# Fitting an antibody to a helical surface of tryptophans and charges

A protein surface that mixes exposed tryptophans with charged side chains poses a double problem. A binder must cover the nonpolar rings, yet each nearby charge that it shields from water needs a polar partner. The largely helical site considered here, on a DUF5348 domain-containing protein from Lachnospiraceae, presented this problem to an antibody Fv.

Target sequence: MINGNTDDFVSKLWDGEEVIYIYNGKKYFSQGYNLDDGRYRFELQLWEPQGEMLWKVEGLNRQESLEAFLKEPLFDGKTFWEVEKEIEWVDY

Starting Fv: VH: QVQLQESGPGLVKPSQTLSLTCSFSGFKHKKSGMDIGWIRQPSGKGLEWLAYIEYNDAKYYNPSLKSRLTISKDTSKNQVSLKITSVTAADTAVYFCARVILLNFDYWGQGTLVTVSS VL: DIQMTQSTSSLSASVGDRVTITCRASQRIDNDLAWYQQKPGKAVKLLIYYAATLRSGVPSRFSGSGSGTDYTLTISSLQQEDFATYFCQQTYTYSTTFGQGTKLEIK

Structure prediction before any mutation:
């Protein structure tokens, strides 16, 4: 469980808030926001050890973009749900 | 404390419009705190999702009912409203509002009974 | 629409029993499944989301499992307060749907 608070973490992802977390020694940053054309962008960045845009999606709506993020094997070949119990939420 | 409360007319005559209001409070996040959906339950039966509205005014309706449904919000009052037109006895149910996160309903109101009867 | 089927409408068990409630989707739903508890006179509670993630504050005797089309809610040691009706819900499409419910009755 993410620092004992997976529910709050998922709520912040849904809200599109800036979230900072650690998995397997790497520090990640994610956020989501509406684009001017009505699409929704969700993005995952690596902040440590080296800054990098790891992944992004610009879906037709928030649900589509977040489902894509949660199901993509972004964390050393595993999905968010496969690793969530090992994530350390840094900025809660 | 997160709280949701439904209010409705109790009794509605057939062919009229049913209007419901959800008042909510206690959500910390301004965006997701306004993501509200409606679910109904006829007596002794299962749950049926009706609609939900997102903080950014995106609206989603149950396809089988969408011609009769209108969801709206008043952000200044922390209220979400649902209208159901042309009601029949089949619309008699307990109506719930709930907060939506990834289509999960994580906080529910207590429900309000609406009876359609002449 | 994705149909959700709970084949057992009512189930009787004793305090201390292990209880299993099943739910089947009409197509694969990629673990986008939630479980709810409804007690008379009480607000509906979300127990489990994403098939197996237990909501904070829900007793650890509750667990979820399954994949594809077949999902299970398990209560490892039934308590008196677990008398309720349990619903599954697919969250795979925006047109979310619920199972018909399984009423758990305590002998």

Antibody residues are marked HC for the heavy chain or LC for the light chain, and each chain is numbered sequentially. All structures and binding outcomes described here came from computation rather than experiment. Each candidate carried one edit and was compared with the working design, the best up to that point.

In the starting model, HC Ile101 and HC Leu102 lay against target Trp14, while LC Tyr49 and LC Tyr50 met target Trp81. HC Asp35 and HC Glu54 formed salt bridges with target Arg62.

## The light chain around target Lys71, Trp81 and Asp7

The first candidate, LC D32Y, replaced a CDR-L1 aspartate that paired with target Lys71 but also sat near the like charge of target Glu67. By the score, it was about level with the working design. The tyrosine rested against target Lys71 and Trp81, so added packing and relief from repulsion may have roughly paid for the lost salt bridge. The aspartate was retained.

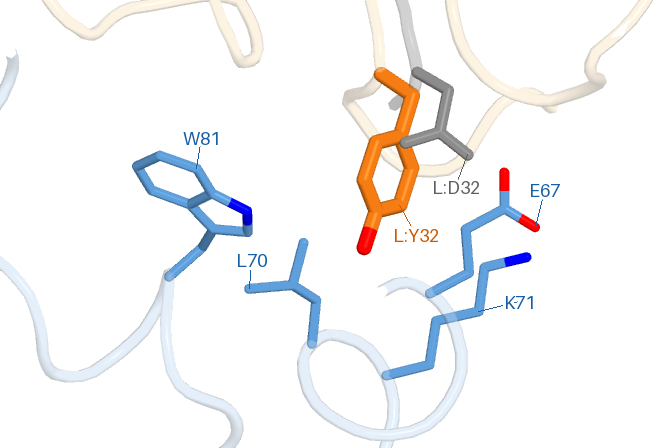
LC D32Y, with the old side chain in gray, the new one in orange, and target Glu67, Leu70, Lys71 and Trp81 in blue. In every panel, a dashed line is a polar contact in that particular model; the text counts only contacts that most of the models share.

LC Y92W enlarged a CDR-L3 tyrosine that only grazed target Lys71. This candidate was inferior by the score. Its complex could not be modelled with confidence, although one possibility is that the broader indole ring was too bulky for this edge of the site.

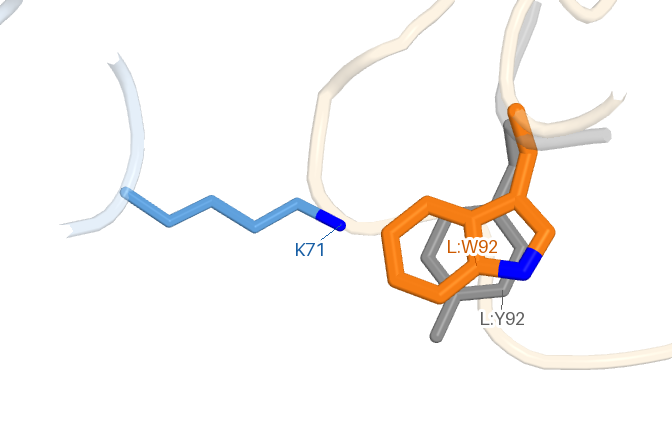
LC Y92W beside target Lys71.

In CDR-L2, LC Y50K put a lysine in place of a ring that lay against target Trp81. The score rated the result far inferior. No dependable binding geometry emerged, but a flexible, charged chain would plausibly be a poor copy of the flat face of tyrosine.

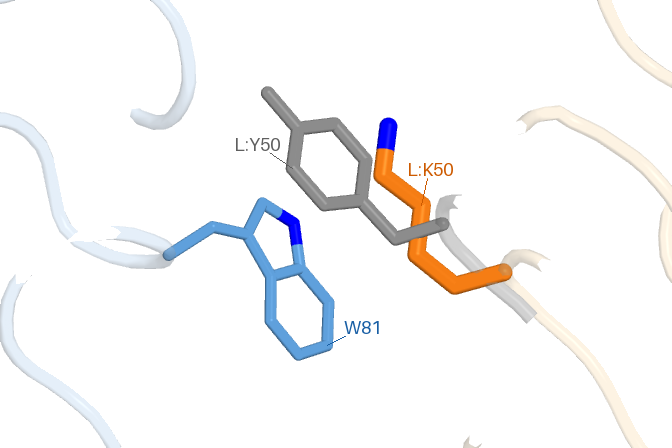
LC Y50K with target Trp81.

LC R55G removed the side chain of a CDR-L2 arginine that made only marginal contact with target Asp7. The candidate proved far inferior by the score, and its placement on the target was uncertain. So slight a contact hardly explained the loss. The arginine may have offered longer-range attraction, or glycine may have loosened the loop.

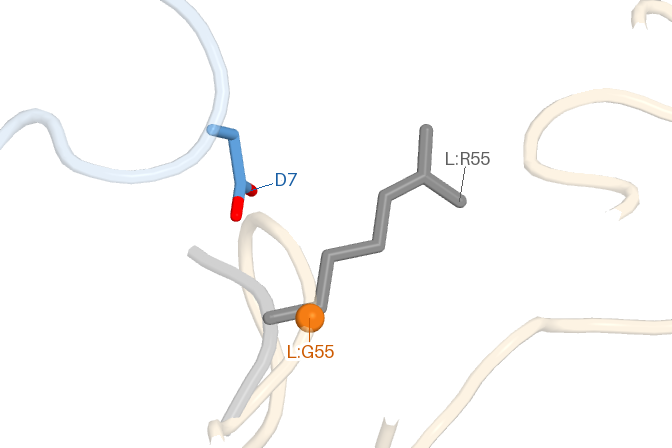
LC R55G near target Asp7, with the variant superimposed on the earlier design's pose.

LC Y50W returned to the CDR-L2 tyrosine on target Trp81, this time supplying a larger aromatic group. It was far inferior by the score. The model offered no trustworthy contacts, but the result suggested that aromatic character alone was insufficient and that the dimensions of the ring mattered.

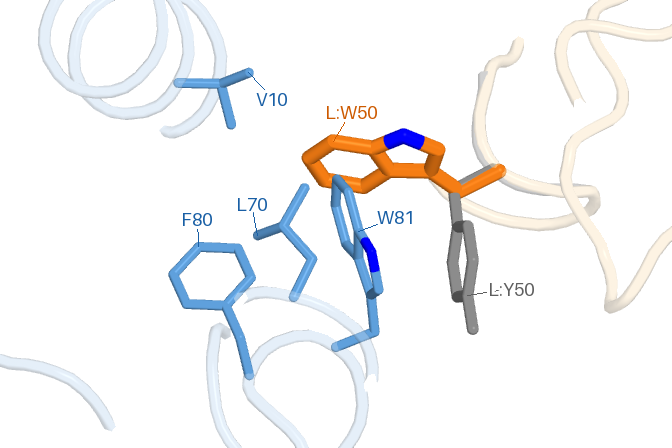
LC Y50W overlaid on the earlier design's pose, with target Val10, Leu70, Phe80 and Trp81.

## The nonpolar center and its borders

HC Leu102, in CDR-H3, nestled among target Trp14, Leu66 and Leu70, and HC L102F exchanged it for phenylalanine. By the score, the exchange gave a far inferior candidate, for which no reliable complex was obtained. Both residues are hydrophobic, so the likely difficulty was shape: a rigid ring may not fit where a branched chain does.

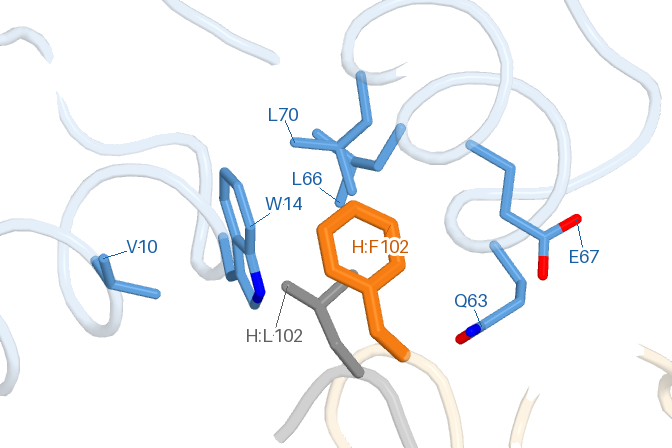
HC L102F among target Val10, Trp14, Gln63, Leu66, Glu67 and Leu70.

LC Y49F took the hydroxyl from a framework tyrosine that hydrogen-bonded to target Asp7 and leaned on target Trp81. The candidate was far inferior by the score, and its contacts could not be assigned with confidence. Because phenylalanine preserves the ring, the comparison pointed to the hydroxyl, probably as a partner for the aspartate.

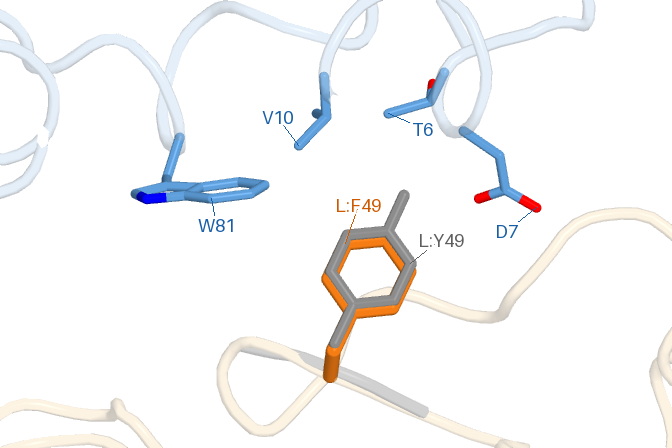
LC Y49F placed on the earlier design's pose, with target Thr6, Asp7, Val10 and Trp81.

LC Y92L substituted leucine for the CDR-L3 tyrosine that brushed target Lys71. Superior by the score, this candidate became the working design. The leucine touched that lysine just as lightly, and a backbone hydrogen bond from HC Val100 to target Trp14 was lost, so the contacts did not explain the gain. Taken with the tryptophan result, it suggested a preference for less bulk here.

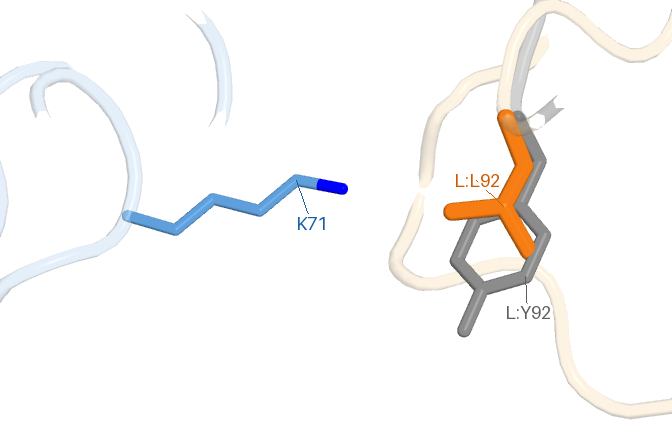
LC Y92L beside target Lys71.

HC L102P introduced proline at the CDR-H3 leucine, which in the working design lay against target Trp14 and Leu70. The score placed it far inferior. The antibody shifted on the target, bringing the proline against target Trp47. HC Ser32 lost a hydrogen bond to target Asp15, and HC Tyr55 lost its contacts with target Asn34 and Arg62. Proline is short and restricts the backbone, so it probably could not fill the space that leucine occupied.

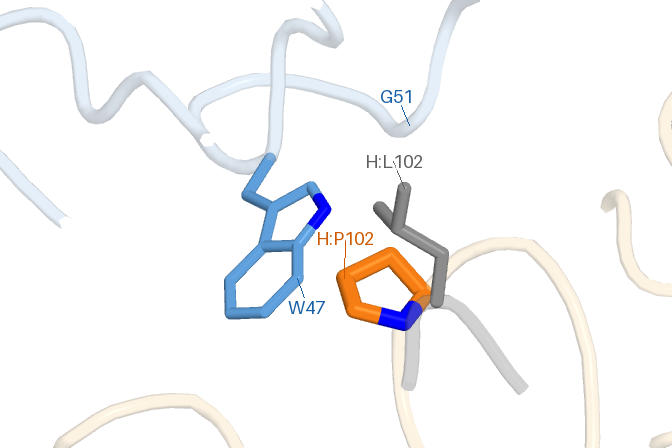
HC L102P with target Trp47 and Gly51, the old binder being superimposed on the new pose.

## The flanks of CDR-L3 and CDR-H3

LC S95P placed proline at a CDR-L3 serine that had no persistent contact with the target. This candidate was superior by the score, and the edit was carried forward alongside LC Y92L. The proline made no steady contact either, but target Gln63 gained a backbone hydrogen bond with LC Thr91 and packing from LC Tyr94. The bond between HC Val100 and target Trp14 also returned. Proline may have held the loop in a shape that presented its neighbors well.

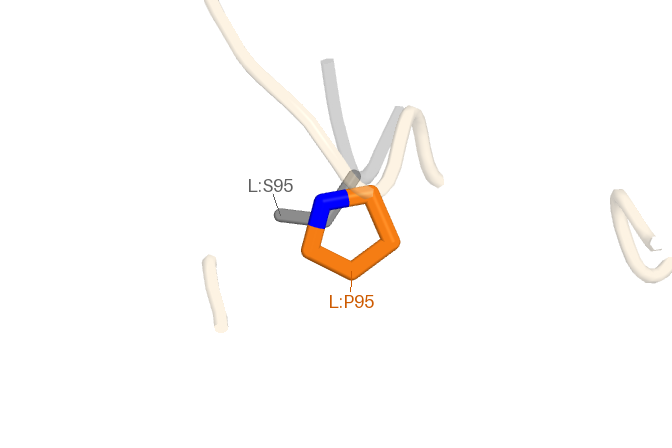
LC S95P, with no target residue near enough to be drawn.

HC D106F changed an aspartate at the base of CDR-H3, also without a lasting target contact, to phenylalanine. The score found it superior, and the edit joined the working design. The ring lay against target Asp7, and salt bridges formed from HC Arg99 to target Asp15 and from LC Arg55 to target Asp7, although HC Ser32 gave up its hydrogen bonds to target Asp15. Removing a negative charge may have freed the arginines to engage the target, an effect that could not be separated from the added packing.

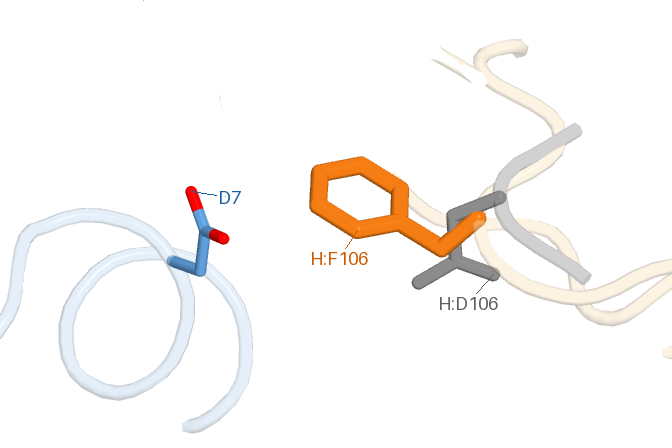
HC D106F next to target Asp7.

## Partners of target Trp81 and the Asn61 to Gln63 segment

LC Y50L put an aliphatic side chain in place of the CDR-L2 tyrosine on target Trp81. The outcome was far inferior by the score. Leucine still reached the tryptophan, so contact alone was evidently not enough. Since lysine, tryptophan and leucine all fared badly, the position seemed to need tyrosine's particular shape, perhaps with its hydroxyl.

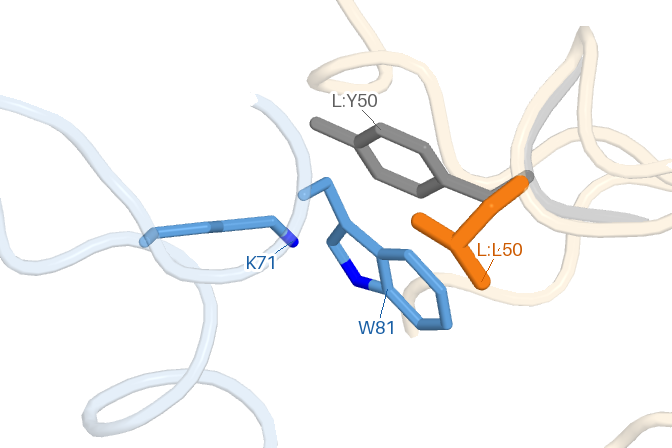
LC Y50L with target Lys71 and Trp81.

HC D35R reversed the charge of a CDR-H1 aspartate that hydrogen-bonded to target Trp14 and paired with target Arg62, while lying close to the negative target Asp15. By the score, the reversal was far inferior. The arginine lay against target Trp14 and hydrogen-bonded to target Gln63, and a few contacts formed elsewhere. However, the salt bridge from HC Glu54 to target Arg62 disappeared, as did the hydrogen bonds from HC Val100 to target Trp14 and from LC Tyr49 to the backbone of target Asp7. A long cation beside the target's arginine probably disrupted the polar network.

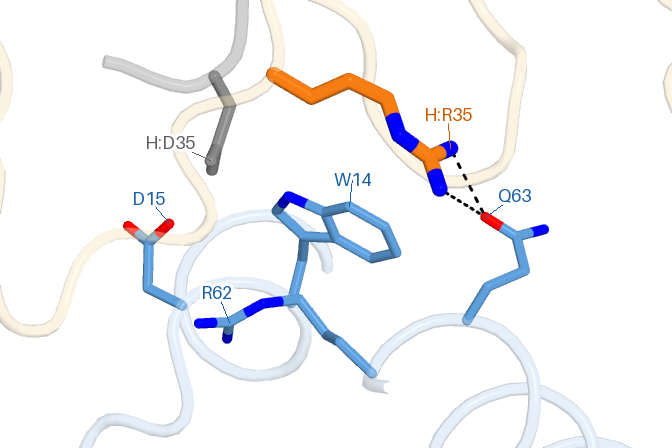
HC D35R among target Trp14, Asp15, Arg62 and Gln63.

In CDR-H2, HC Y60T shortened a tyrosine that just reached target Asn61. This candidate came out inferior by the score. Threonine had no stable contact with the target, and LC Tyr94 no longer rested on target Gln63. The HC tyrosine may have helped to support the neighboring LC loop.

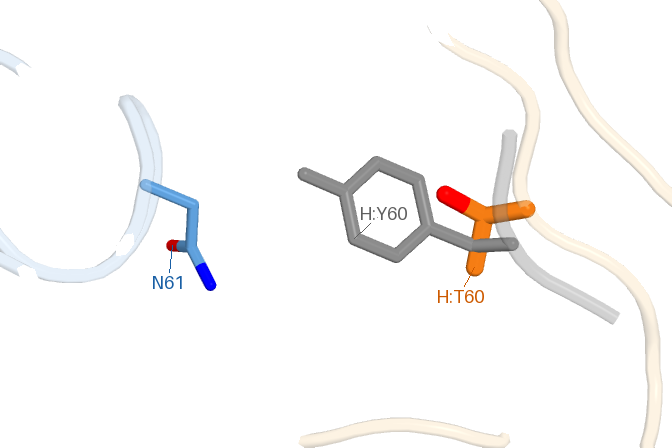
HC Y60T near target Asn61.

HC L103P replaced the CDR-H3 leucine that lay against target Gln63. The score judged it far inferior. Proline touched target Trp14 and Gln63, and HC Ser32 regained contact with target Asp15. Meanwhile, HC Leu102 traded target Leu66 for target Val10, and LC Tyr49 lost its packing on target Asp7 and its bond to that residue's backbone. Proline probably reshaped the central loop at a cost that the new contacts could not repay.

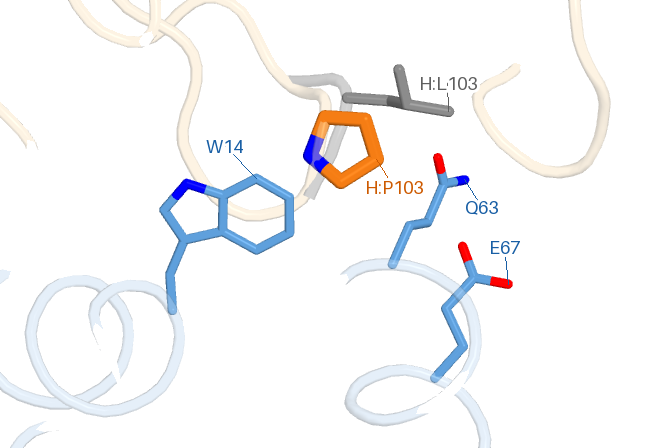
HC L103P with target Trp14, Gln63 and Glu67.

## The assembled interface

The best design combined LC Y92L, LC S95P and HC D106F. It was far superior to the starting Fv by the score, and its interface was predicted with confidence.

Final Fv: VH: QVQLQESGPGLVKPSQTLSLTCSFSGFKHKKSGMDIGWIRQPSGKGLEWLAYIEYNDAKYYNPSLKSRLTISKDTSKNQVSLKITSVTAADTAVYFCARVILLNFFYWGQGTLVTVSS VL: DIQMTQSTSSLSASVGDRVTITCRASQRIDNDLAWYQQKPGKAVKLLIYYAATLRSGVPSRFSGSGSGTDYTLTISSLQQEDFATYFCQQTLTYPTTFGQGTKLEIK

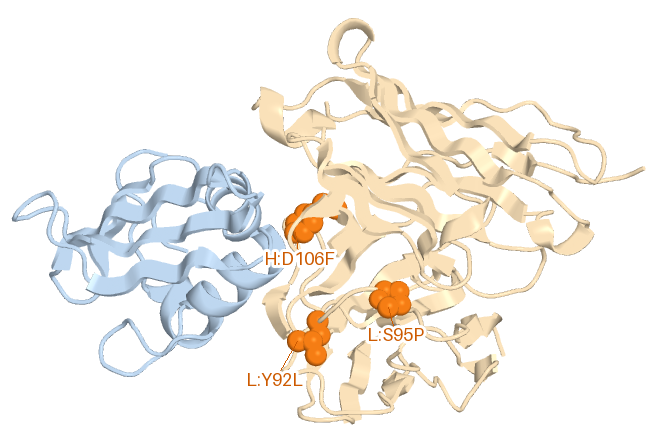
The whole final complex, with the target in pale blue, the binder in pale orange and the side chains that differ from the start as orange spheres.

For this target, the predictions favored an aliphatic center, with leucine at HC 102 against target Trp14, Leu66 and Leu70, and leucine at HC 103 against target Gln63. They favored tyrosines at LC 49 and LC 50 over target Trp81, the former also hydrogen-bonding to target Asp7. Complementary charges surrounded these contacts: HC Asp35 and HC Glu54 met target Arg62, HC Arg99 met target Asp15, and LC Arg55 met target Asp7. The roles of HC Glu54 and HC Arg99, like that of HC Ile101 on target Trp14, rested on modelled contacts alone.

The predicted gains came at positions that had little or no contact with the target, where the preferences were leucine at LC 92, proline at LC 95 and phenylalanine at HC 106. LC 32 accepted either aspartate or tyrosine. The predictions disfavored larger rings at LC 50 and LC 92, phenylalanine at HC 102, proline at HC 102 or HC 103, and arginine at HC 35. They also argued against trimming LC Tyr49, LC Arg55 or HC Tyr60, however small the deletion or slight the contact appeared.